Q: The target is the DNA repair protein RadC from Pseudomonadota: MEQPTPEVLASTSAPAFSVQERRLIYRAIEVLERKLFQREAHIPSPEALFDYLRLKLAREPNELFGAVFLDNKHQVIAFEALAIGTINQAIVHPRVVVKRAMELNAAAVILAHNHPSGDTQDSAADRMLTERLQSALGFVDIRVLDHVIVGKGTPYSFAQAGLL

The starting minibinder is: DKFLDEYKKEIIELLRLFIRVFKKVAPGIEDEEERKMFLKELRQVIKEILKAFLSGGDFDFDFEELFWLFEDDDDFDFDDEDD

Modelled complex:
């Protein structure tokens, strides 16, 4: 399965912005990411992380599935896009997520994906995928803290909805 | 018209969201010199974004949300491009 790269993500921004505007916005996000992902930096609040995910994902034209990888102090290690396309069990493979989590020495993850429609309602497929990933990561002692769906407005949080 | 107004609304919302994230990240940088470099780099990118959007015409944006970003900048001036 082919994994998206940061450059691919940058090139798939919403059509409402010009190429120059998209490049400037990605530069601004990169400045934030350099400090957000420092191991020794203080973790921003959960609200800041939701706002970051909105900034990163809300205007993507394709569904992207990714994860925020966290250390044992729940400090952010990285965000990585792990799949592009209609998000379901066929595209998102637990072994890929587990492999990256272990390579980054993560203790926890926050799953995230966007709905290009702007709707943030979860689906049965989203719930099934979350359960599979929680089980797979659980075997290696990596906790799934949340699954966040990004669209227009307030993101949907599985944890806040009582599903995690 | 309607399409252009929606485009401007999206840019403003993006900038507000960016500023909110920034306000939560900057205090977490403990090293003062590192924080100053981060702020300088961020000010430069924001200046570039504002120039691109403001040069495009009628743009209704509340700059008070940005002033705290520039409070420690002795040469804070949108007309000046100091390095």
């Amino acid at each position: 399965m082919e994994q998206p790269t940061p450059e691919v993500l940058a090139s798939t921004s919403a059509p409402a912005f010009s190429v120059q505007e998209r490049r400037l916005i990605y530069r601004a996000i990169e400045v934030l990411e350099r400090k957000l992902f420092q191991r020794e930096a203080h973790i921003p609040s959960p609200e800041a992380l939701f706002d970051y995910l909105r900034l990163k994902l809300a205007r993507e034209p394709n569904e992207l599935f990714g994860a925020v990888f966290l250390d044992n102090k729940h400090q952010v290690i990285a965000f990585e896009a792990l799949a592009i396309g209609t998000i379901n069990q066929a595209i998102v493979h637990p072994r890929v997520v587990v492999k990256r989590a272990m390579e980054l020495n993560a203790a926890a993850v926050i799953l995230a994906h966007n709905h290009p429609s702007g709707d943030t309602q979860d689906s049965a497929a989203d719930r099934m995928l979350t359960e599979r990933l929680q089980s797979a990561l659980g075997f290696v002692d990596i906790r799934v803290l949340d699954h966040v769906i990004v669209g227009k407005g307030t993101p949907y949080s599985f944890a806040q909805a009582g599903l995690l | 018209d309607k399409f252009l107004d929606e485009y401007k609304k999206e840019i403003i919302e993006l900038l507000r969201l960016f500023i909110r994230v920034f306000k939560k990240v900057a205090p977490g940088i403990e090293d003062e010199e590192e924080r100053k470099m981060f702020l300088k780099e961020l000010r430069q990118v924001i200046k570039e974004i504002l120039k691109a959007f403001l040069s495009g015409g009628d743009f209704d944006f509340d700059f008070e949300e940005l002033f705290w970003l520039f409070e420690d900048d002795d040469d804070f001036d949108f007309d000046d491009e100091d390095d």

A: All the structures and outcomes here are model-based predictions, untested by experiment.

Q: Assume L to I at position 14 and K to E at position 24 are introduced into the binder. Is binding predicted to drop?

A: No, it's predicted to rise, and this design becomes the incumbent. In the binder's first helix, I14 keeps target F17 and R59 but loses I25 and L55. Binder position 24 stays against target A48 and trades a salt bridge with D51 for a hydrogen bond to S45. Either replacement could be responsible.

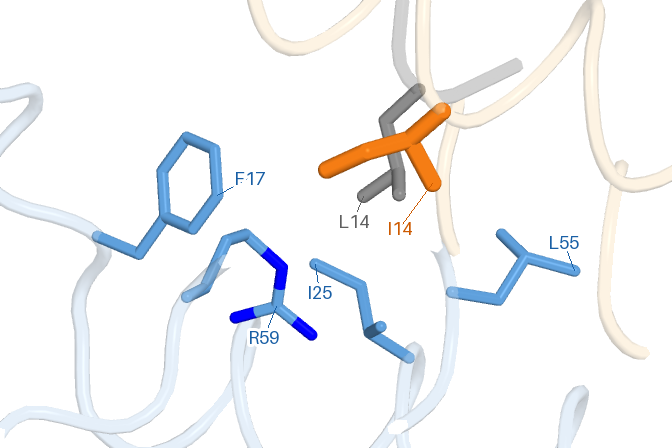
L to I at position 14, with the old side chain gray, the new one orange and target F17, I25, L55 and R59 blue. In every panel, a dashed line is a polar contact in that particular model; the text counts only contacts that most of the models share.

Q: Tell me plainly whether L to F at position 42 with F to L at position 53 helps or harms.

A: Neither, really: predicted binding is about level, so the incumbent stays. In the binder's second helix, F42 keeps target L32 but loses V31, while L53 rests against target E21, which F53 only grazes.

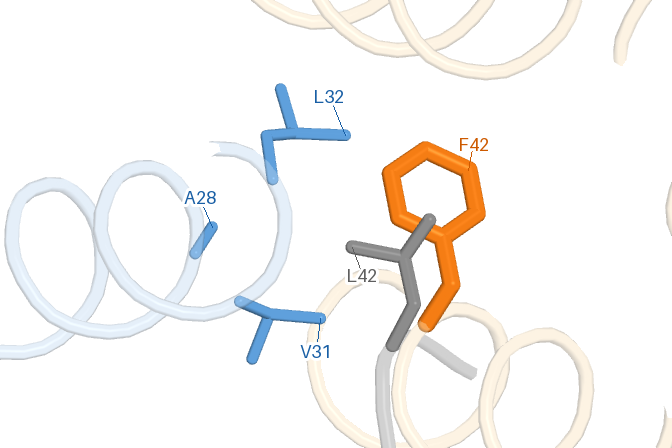
L to F at position 42, beside target A28, V31 and L32.

Q: How do E to N at position 6 and L to I at position 17 affect the favourability of binding?

A: It's predicted to go down. Binder N6 loses a faint touch on target P15. Binder I17 meets target D51, R54 and L55 as leucine does, but nearby R20 and V21 lose packing against target D51 and Y52, respectively. Isoleucine's branching near the backbone may disturb the helix's fit.

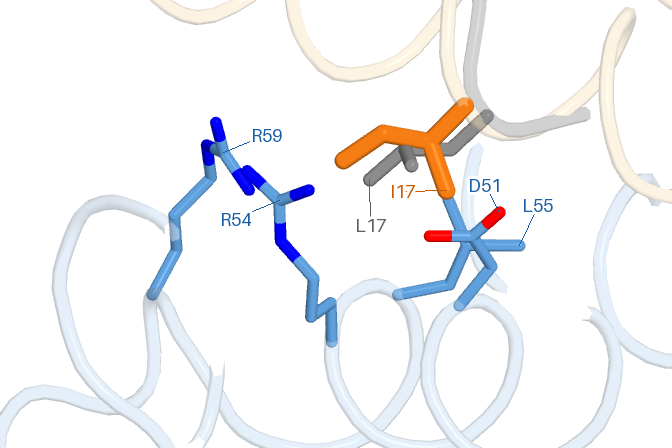
L to I at position 17, beside target D51, R54 and L55.

Q: Is the design with E to L at position 13 and L to Y at position 17 a better binder than the incumbent?

A: No, it's predicted to be poorer, and its placement on the target is uncertain. Leucine cannot keep binder E13's salt bridge to target R54, and tyrosine may be too bulky for binder L17's site.

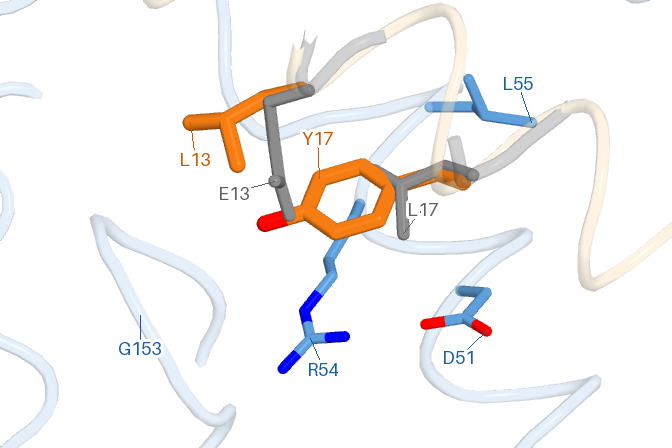
L to Y at position 17 and E to L at position 13, beside target D51, R54 and L55.

Q: Tell me if R to I at position 20 with G to A at position 28 compromises binding.

A: Yes, predicted binding suffers, and no reliable arrangement emerges. Binder G28 only brushes target A41 and H42, whereas binder R20 forms a salt bridge with target D51. Losing that pairing may outweigh any relief of repulsion from target R54.

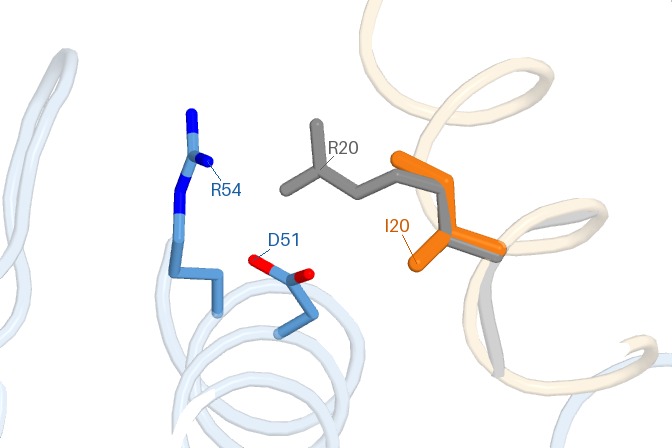
R to I at position 20, beside target D51 and R54.

Q: Assume Y to F at position 7 and V to R at position 21. Is binding expected to drop?

A: Yes, it's expected to drop sharply, with the new contacts uncertain. Phenylalanine lacks the hydroxyl for binder Y7's hydrogen bond to target E21. Arginine brings length and charge where binder V21 nestles against target L32, D51 and Y52, probably a poor fit.

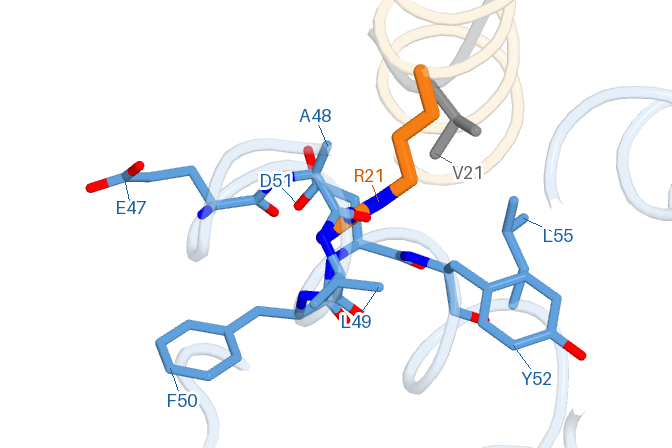
V to R at position 21, overlaid on the earlier design's pose, near target A48, D51, Y52 and L55.

Q: Does F to A at position 18 with E to K at position 71 help or harm?

A: It helps predicted binding greatly, giving a new incumbent. Binder F18 lies against target A28, I29, L32 and L55, while A18 merely skims the last two. Position 71, in a binder loop, has no lasting contact either way. The contacts don't explain the gain; less crowding or a less negative binder might.

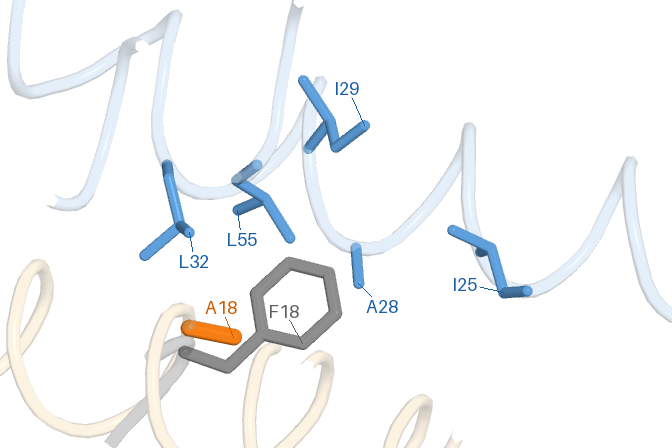
F to A at position 18, beside target A28, I29, L32 and L55.

Q: What happens to the favourability of binding with Y to W at position 7 and E to M at position 24?

A: It goes down in the prediction. Binder W7 touches target P15, F17 and E21 but loses the hydrogen bond to E21. Binder M24 lies against target P44 and A48, without the hydrogen bonds to H42 and S45. Packing seems a poor substitute for these polar links.

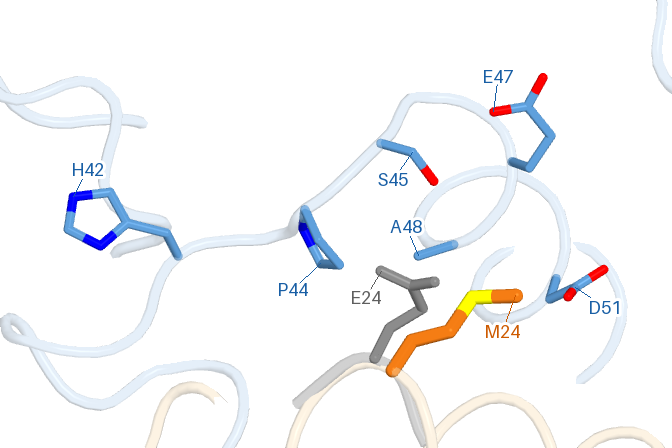
E to M at position 24, beside target H42, P44, S45 and A48.

Q: Does Y to W at position 7 with F to I at position 22 make a better binder than the incumbent?

A: No, a far poorer one is predicted. Binder W7 again lacks the hydrogen bond to target E21. Binder I22 meets target L32 more fully than F22 does, yet that doesn't rescue the design. Neither replacement is tried alone, so the blame can't be divided.

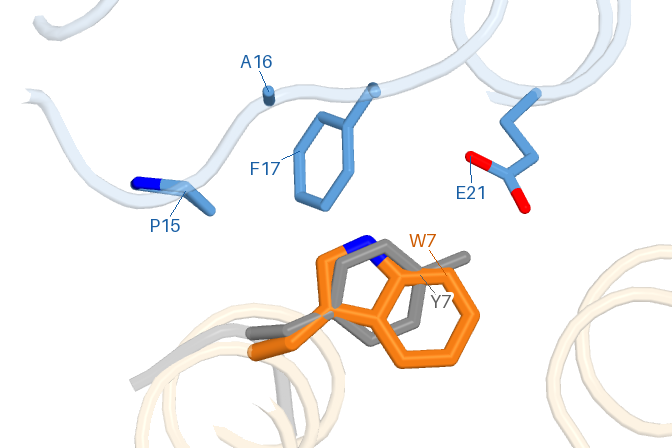
Y to W at position 7, beside target P15, A16, F17 and E21.

Q: Tell me if A to L at position 18 with E to S at position 41 compromises binding.

A: Yes, severely, by prediction. Binder L18 restores packing against target A28, L32 and L55, while binder S41 keeps target V31 but loses the salt bridge to R34. That loss may matter, and the phenylalanine and leucine designs together suggest that bulk at position 18 is unwelcome.

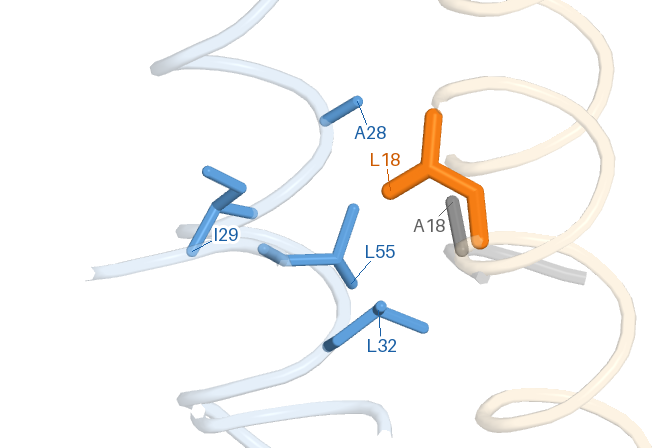
A to L at position 18, beside target A28, L32 and L55.

Q: Assume F to Y at position 3 and V to Y at position 45. Is binding predicted to drop?

A: Yes, it's predicted to fall steeply, and the binder can't be placed reliably. Its F3 has no stable contact, but its V45 sits against target R27 and A28, where a large ring may not fit.

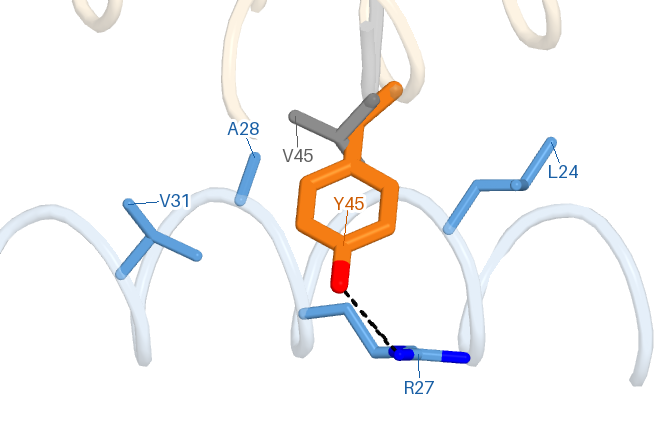
V to Y at position 45, beside target L24, R27, A28 and V31.

Q: Plainly, does V to R at position 25 with E to Q at position 41 help or harm?

A: It harms predicted binding badly, leaving the geometry in doubt. Binder V25 leans on target K35 and L36, so arginine would probably put like charges together. Neutral Q41 also cannot keep the binder's salt bridge to target R34.

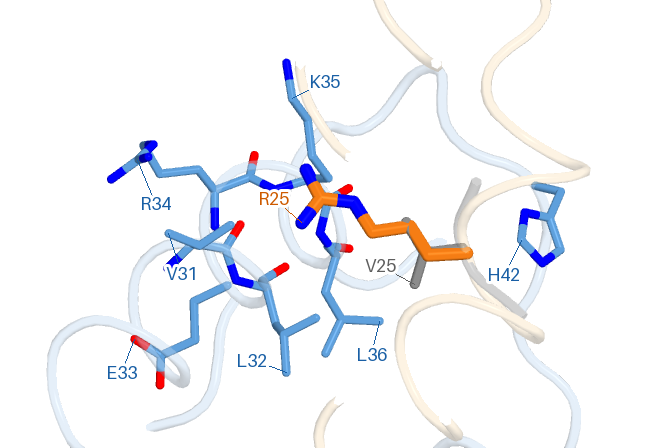
V to R at position 25, overlaid on the earlier design's pose, near target K35, L36 and H42.

Q: How is the favourability of binding affected by E to D at position 24 and F to Y at position 38?

A: It's predicted to be about unchanged, so the incumbent stays. Binder D24 hydrogen-bonds to both the side chain and backbone of target S45, but the link to H42 goes. Binder Y38 adds hydrogen bonds to the target backbone at V31 and L32, while binder E34 loses its bond to target Q38. These changes may cancel.

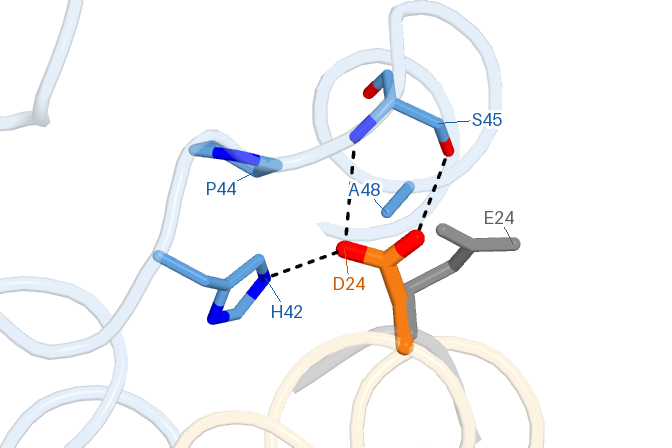
E to D at position 24, beside target H42, P44, S45 and A48.

Q: Is the design with E to D at position 24 and G to R at position 57 better than the incumbent?

A: Yes, it's predicted to bind better, and both replacements carry forward. Here binder D24 hydrogen-bonds to target H42 as well as S45. From a binder loop, R57 forms a salt bridge with target E21, where glycine has no regular contact. Since D24 also appears in the preceding, level design, R57 plausibly contributes, though it isn't isolated.

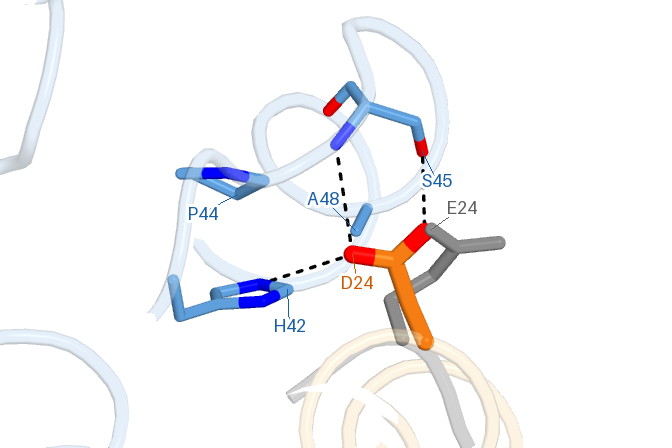
E to D at position 24, with target H42, P44, S45 and A48.

Q: Tell me if I to L at position 14 with E to D at position 34 compromises binding.

A: Yes, heavily, according to the prediction. Binder L14 keeps target F17 but exchanges I25 and R59 for L55. The shorter binder D34 holds the salt bridge to target K35 but loses the hydrogen bond to Q38. Like the first comparison, this hints that isoleucine suits position 14.

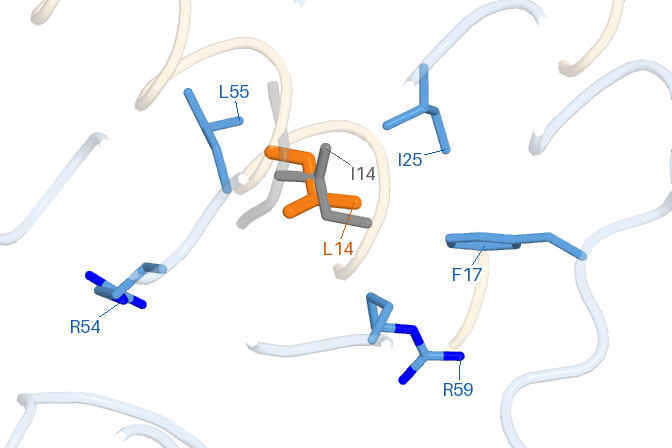
I to L at position 14, beside target F17, I25, L55 and R59.

Q: Assume V to N at position 21 and D to H at position 24. Is binding predicted to drop?

A: Yes, a large drop is predicted. Binder N21 keeps target L32 and hydrogen-bonds to the A48 backbone, but loses D51 and Y52. Binder H24 touches target E47 and A48 without bonding to H42 or S45. Lost nonpolar packing and lost hydrogen bonds may both contribute.

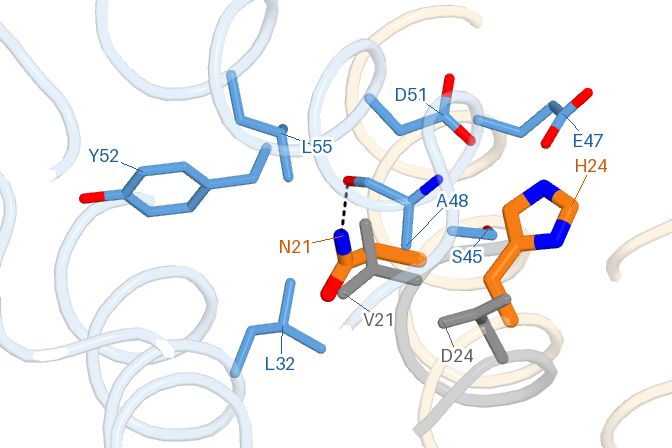
D to H at position 24 and V to N at position 21, near target L32, S45, E47, A48 and Y52.

Q: Which design is best overall?

A: The one carrying I14, A18, D24, R57 and K71, predicted to bind far better than the start, with a confidently modelled interface: DKFLDEYKKEIIEILRLAIRVFKDVAPGIEDEEERKMFLKELRQVIKEILKAFLSGRDFDFDFEELFWLFKDDDDFDFDDEDD

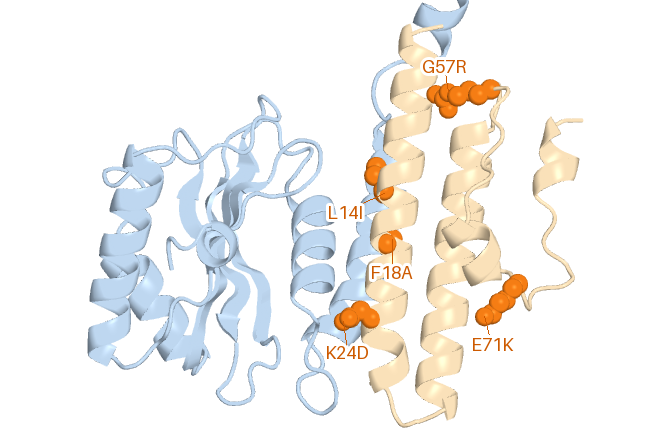
The final complex, with the target pale blue, the binder pale orange and side chains that differ from the start as orange spheres.

Q: What does this target want from a binder?

A: The predictions favor two helices with a nonpolar face: binder I14, L17, V21 and V25 on one, and F38, L42, V45 and I49 on the other, covering target residues such as F17, L24, V31, L32 and L55. Binder position 18 seems best kept small.

Around that face they favor matched polar partners: binder Y7's hydroxyl and basic R57 for target E21, binder R20 for target D51, binder D24 for target H42 and S45, and acidic binder E13, E34 and E41 for target R54, K35 and R34, respectively.

Because the replacements come in pairs, single-position preferences are inferences. Still, the predictions argue against bulk at binder positions 18 and 45, arginine at 21 or 25, and trading hydrogen bonds or salt bridges for extra packing.